Student: What surface does this 80-residue minibinder cover on its target, an Hpt domain-containing protein from Brevundimonas?

The target sequence: MSGIPEALRARFVERCRADLETLEGRPDQGVLHRLAHGLSGAGGTFGHPEISGAAGRIDDVLADGGEPEPGDLDALADALRAVIRSAG

The starting binder: SMTLEEFKEKVISAYKNRNPLSYDELEELIEEAKKEISIEEIVKFFKKVADKIGEDLEELKEILEHIDPEFKEEFEKLEQ

Structure prediction before any mutation:
């Protein structure tokens, strides 16, 4: 019988706090790309498709050499805030 | 039974379609794969593709170690 262990969930919440702080600091595209790439996978694994969705769109645009939409950056920040808020 | 190639295809296909495996799905897949595929081979696969599938390798290691502690030893062997 499985479910996400509390320790792994707590670590993911801590990652969300750190990544939100990074994102709000207006990171360069290399930093943003790594952040979006990691959250694209981890968001889905921890049951947060809104994170993986927004992060995935940002990751794709950066992989193609483009510039992310401001709306996707806002959506990612909002999704991170929601996770942090519900964790208390 | 699941071959190494079938295991790889399932993992890559899920992430390619922007539907990353949930923890429960990953656990079930790993338990099934272990029946026919060594943990060493599973580790080698994940190490090669972590950046393709959007997972931080360190976070993936923690998840896999929680599923089966033998993963930790195998990752450490390959990182030397």

Tutor: The surface in question spans the target's N-terminal loop and neighboring helices. All structures and binding effects here are computed, not measured.

Student: The starting binder is our incumbent, the best design so far. Is the mutant with Leu21Val, Ser22Ala, Asp24Glu and Glu62Lys predicted to be beneficial, detrimental or neutral?

Tutor: Detrimental. Neither it nor the incumbent can be placed reliably on the target, so contacts offer no explanation.

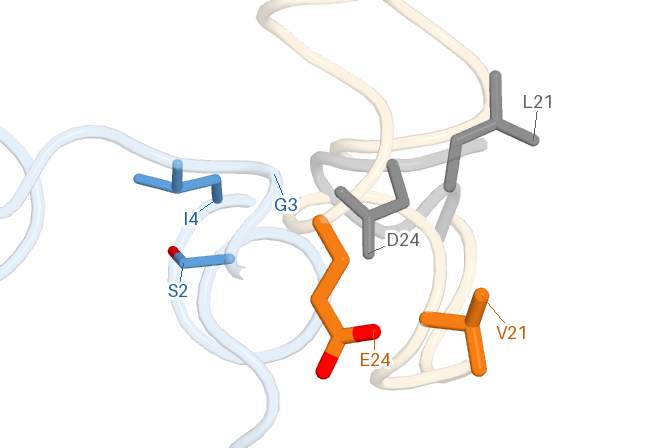
Asp24Glu and Leu21Val with target Ser2, Gly3 and Ile4, showing old side chains in gray, new ones in orange and target residues in blue. These views use one predicted model apiece and draw its polar contacts as dashes; some don't hold up in repeat predictions, and the text doesn't count them.

Student: Is it correct that Ser22Leu and Gly54Tyr in loops, with Tyr23Leu and Asp24Tyr in helix 2, outperform the incumbent?

Tutor: No, this mutant is predicted to underperform. Its placement is uncertain, and no single replacement can be blamed.

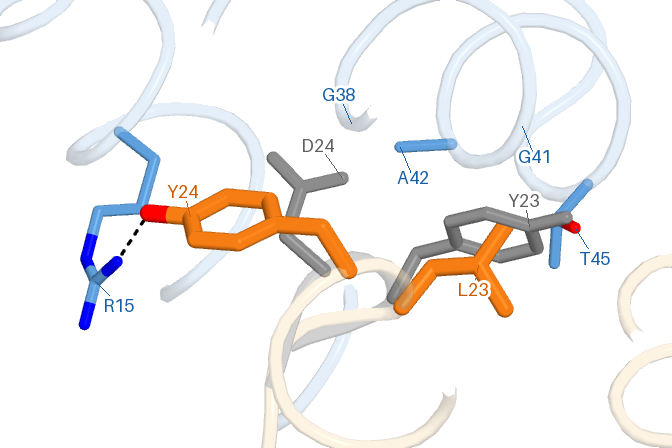
Tyr23Leu and Asp24Tyr with target Arg15, Ala42 and Thr45, the old binder overlaid on the new pose.

Student: Does the loop replacement Leu21Gly retain, exceed or fall short of the incumbent's binding?

Tutor: It falls short in the prediction. Glycine may loosen the loop, but there is no dependable interface to inspect.

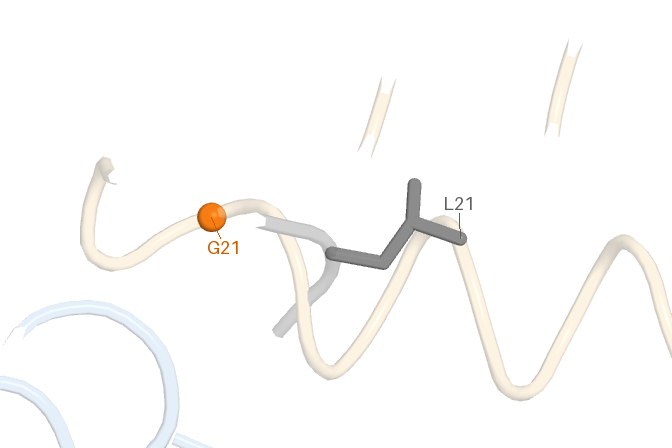
Leu21Gly, with the old binder overlaid on the new pose.

Student: Does Glu62Gln, in helix 4, make a stronger binder?

Tutor: No, it is modelled as weaker. Removing the charge while staying polar leaves the docking unresolved.

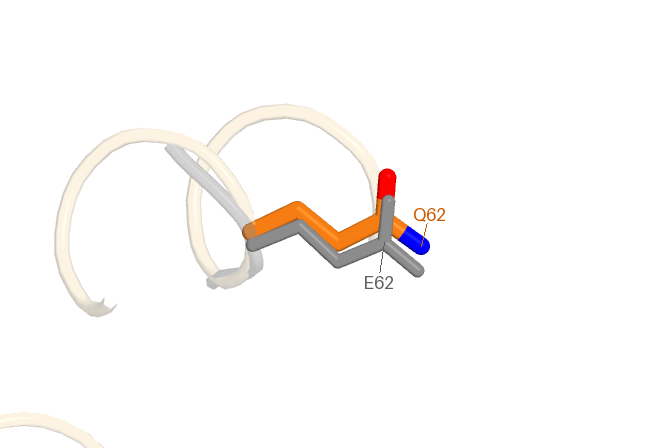
Glu62Gln, with the old binder superimposed on the new pose.

Student: How would Ala50Ile, in helix 3, change the interaction?

Tutor: It likely wouldn't. Predicted binding is similar despite the added bulk, and the placement is still unclear, so the incumbent stays.

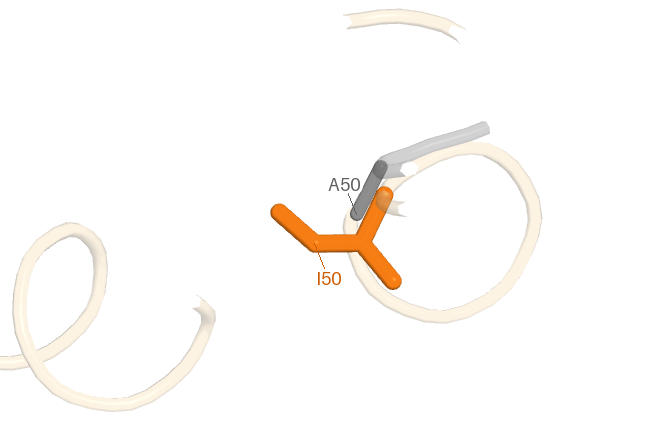
A close view of Ala50Ile.

Student: Would Tyr23Phe and Glu27Ser in helix 2, with Glu62Gly and His66Met in helix 4, compromise the binder's hold?

Tutor: Yes, that is expected. Glycine could destabilize helix 4, but the four effects are entangled and no contacts are trustworthy.

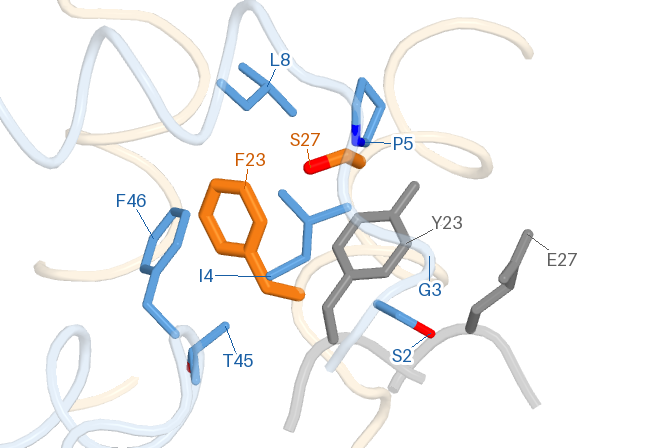
Tyr23Phe and Glu27Ser with target residues including Pro5, Leu8, Thr45 and Phe46.

Student: Choose one label for Glu62Arg: beneficial, detrimental or neutral.

Tutor: Detrimental, as computed, and again without a settled position. Since reversing the charge and removing it both fare worse, negative charge alone seems not to be the obstacle.

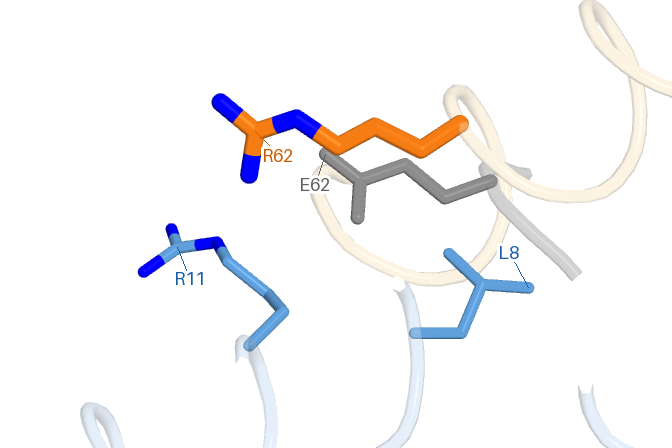
Glu62Arg with target Leu8 and Arg11.

Student: Is it fair to say that Tyr23Arg outperforms the incumbent?

Tutor: No, it underperforms in the model. It trades an aromatic ring for a flexible cation, but the docking is too uncertain to show why that matters.

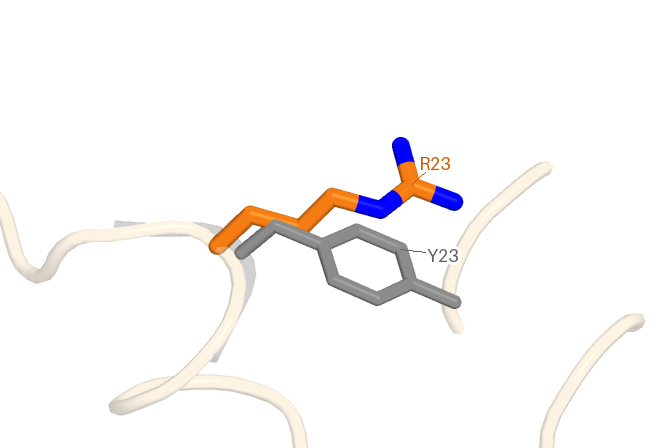
Tyr23Arg, with the old binder overlaid on the new pose.

Student: Does Leu21Asp match the incumbent, exceed it or fall short?

Tutor: It is predicted to fall short, with no clear binding mode. Together with the glycine result, this suggests that leucine's nonpolar bulk is useful here.

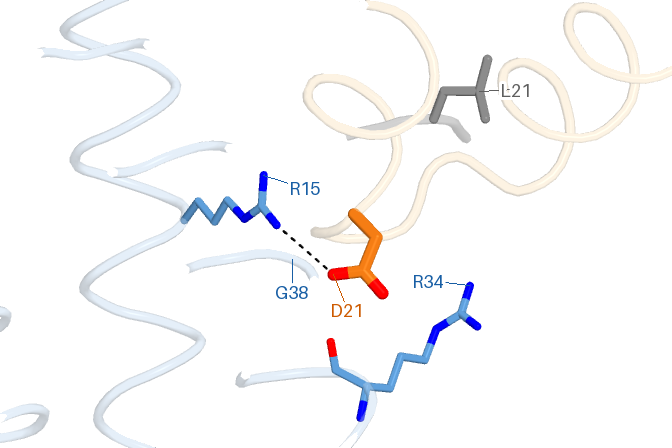
Leu21Asp with target Arg15, Arg34 and Gly38, the old binder superimposed on the new pose.

Student: Is the Glu62Leu mutant a stronger binder?

Tutor: Yes, it is predicted to be stronger and becomes the incumbent. The binder now has a credible placement, with its Leu62 resting against target Leu8 and Arg11. That leucine and the arginine's hydrocarbon stem probably favor a nonpolar neighbor, which would explain why glutamine and arginine do not help.

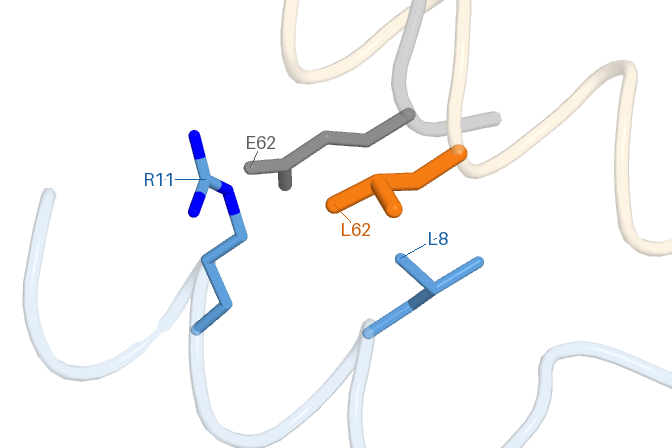
Glu62Leu with target Leu8 and Arg11.

Student: In this incumbent, loop residue Glu55 hydrogen-bonds to target Thr45. How would Glu55Leu change the interaction?

Tutor: It is expected to strengthen it, and it is carried forward. Leu55 nestles against target Ala42 and Thr45, whose methyl groups plausibly suit leucine better than a carboxylate. Elsewhere, binder Tyr15 and the Leu21 backbone gain hydrogen bonds to target Thr45, and binder Pro20 meets target Gly41. Binder Leu62 and Ile63 lose their packing with target Arg11 and Phe46, respectively.

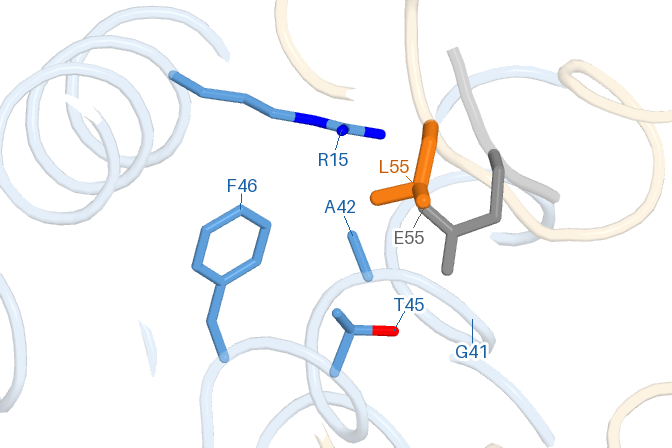
Glu55Leu with target residues including Ala42, Thr45 and Phe46.

Student: Next door, binder Asp56 forms a salt bridge with target Arg11. Would Asp56Glu compromise the hold?

Tutor: Unlikely; the modelled hold tightens greatly, and this mutant takes over. Glu56 bridges to both target Arg11 and Arg15, and also lies against Arg15. The charge is unchanged, so the extra methylene probably supplies the reach to engage both.

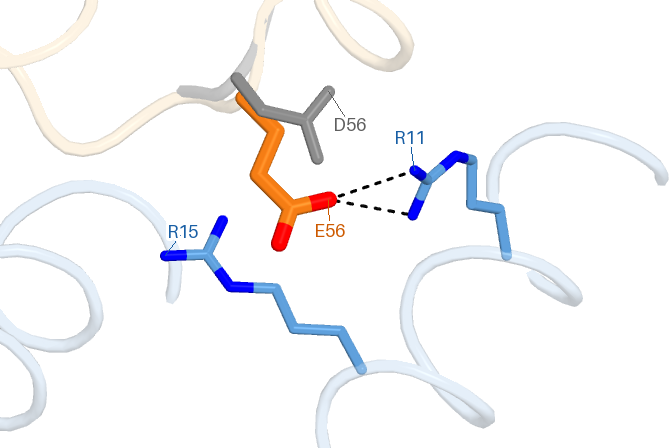
Asp56Glu with target Arg11 and Arg15.

Student: Consider Leu21Thr, Leu26Val, Asp51Tyr and Glu56Thr together. The binder's Leu21 and Asp51 make backbone hydrogen bonds to target Thr45 and His37, respectively, its Leu26 grazes Thr45, and its Glu56 holds the two arginines. Beneficial, detrimental or neutral?

Tutor: Severely detrimental, by prediction. Thr56 only brushes target Arg15, and both salt bridges vanish. Binder Thr21 adds a backbone bond to Thr45, Tyr51 keeps the His37 bond, and Val26 has no lasting contact. Binder Arg18, Pro20 and Leu55 each lose some packing, though Pro20 picks up target Pro49. The lost bridges are the likeliest cause, but that replacement is not isolated.

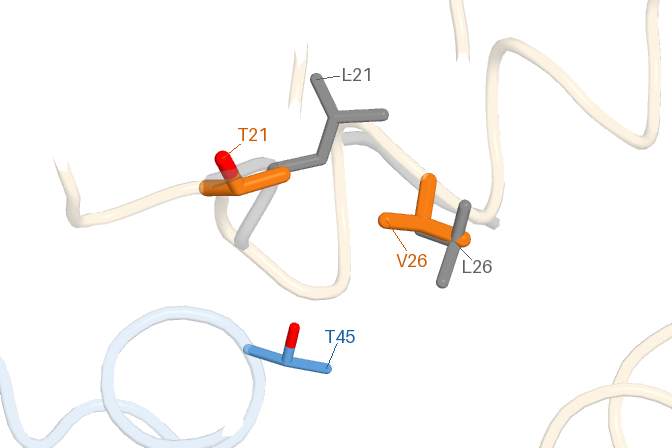
Leu21Thr and Leu26Val with target Thr45.

Student: Binder Leu62 sits against target Leu8. Is it correct that Leu62Met outperforms the incumbent?

Tutor: No, predicted performance is on par, so the incumbent stands. Met62 touches target Ala7 as well as Leu8, while binder Leu55 loses its packing with target Phe46. Either nonpolar side chain seems to serve.

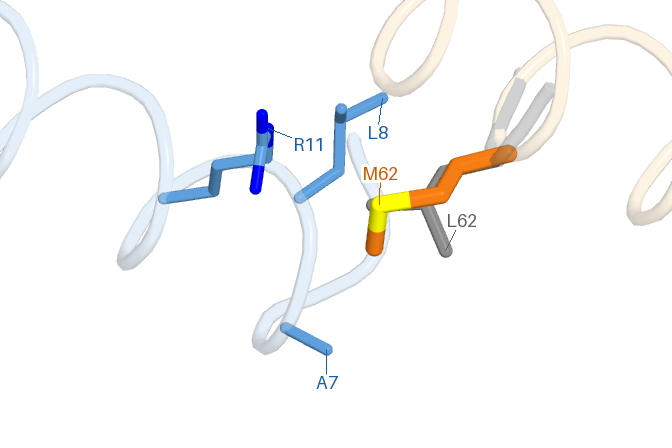
Leu62Met with target Ala7, Leu8 and Arg11.

Student: Now take Arg18Lys, Ser22Thr, Leu62Met and Glu70Ala. The binder's loop residue Arg18 hydrogen-bonds to target Ser40, lies against Gly56 and Asp59, and forms salt bridges with Asp59 and Asp60. Binder Ser22 skims target Gly44 and Thr45, Leu62 meets target Leu8, and Glu70 in helix 5 has no persistent partner. Does this mutant retain, exceed or fall short of the incumbent's binding?

Tutor: It exceeds it in the prediction, and all four replacements are kept. Lys18 preserves both salt bridges and the packing, and rests against Ser40 without the hydrogen bond. Met62 adds target Ala7, Thr22 still only skims the surface, and Ala70 makes no steady contact. These small shifts do not clearly explain the gain, and no replacement earns sole credit, particularly as Leu62Met alone is neutral.

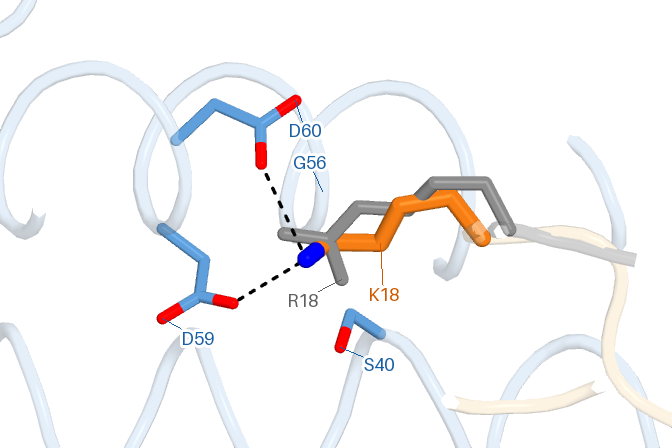
Arg18Lys with target Ser40, Gly56, Asp59 and Asp60.

Student: Binder Asp51, in helix 3, makes a backbone hydrogen bond to target His37. Is the Asp51Glu mutant stronger?

Tutor: No, it is computed to be equivalent and is not adopted. Glu51 only glances against His37, which suggests that this hydrogen bond contributes little.

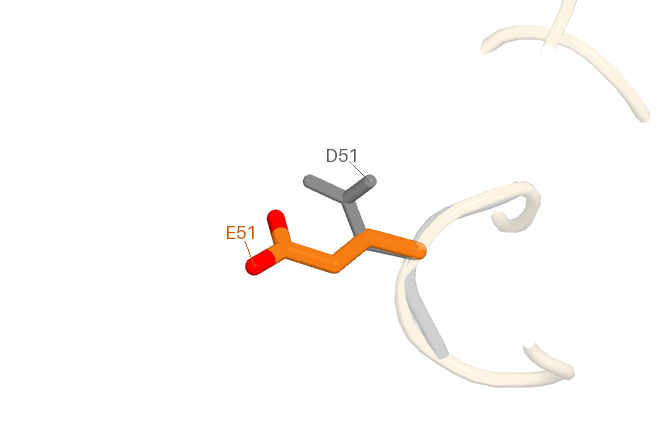
A close view of Asp51Glu.

Student: Which design comes out best overall?

Tutor: The one carrying Arg18Lys, Ser22Thr, Glu55Leu, Asp56Glu, Glu62Met and Glu70Ala. It is predicted to bind far better than the start, with a confidently modelled interface.

Its sequence: SMTLEEFKEKVISAYKNKNPLTYDELEELIEEAKKEISIEEIVKFFKKVADKIGLELEELKMILEHIDPAFKEEFEKLEQ

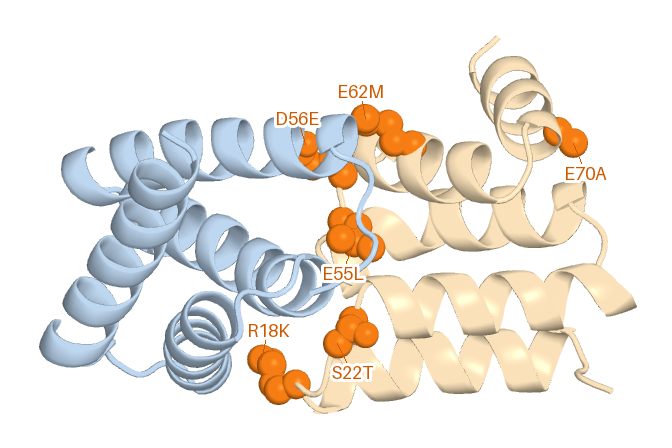
The whole final complex, with the target pale blue, the binder pale orange and side chains that differ from the start as orange spheres.

Student: What does this target want from a binder?

Tutor: The predictions favor glutamate at binder position 56, long enough to reach target Arg11 and Arg15. They also favor leucine at 55 against target Ala42, Thr45 and Phe46, and leucine or methionine at 62 against target Leu8.

Around that core, the modelled interface has a positive side chain at binder position 18 facing target Asp59 and Asp60, and binder Glu59 paired with target Arg15. Binder Tyr15 and the backbones of Leu21 and Tyr23 hydrogen-bond to target Thr45, while that same Tyr23 covers the target's N-terminal loop. These contacts are less directly tested.

The predictions argue against charged or polar residues at 62, glutamate at 55 and shorter side chains at 56. More tentatively, since those mutants have uncertain placements, they also discourage glycine or aspartate at 21 and arginine at 23.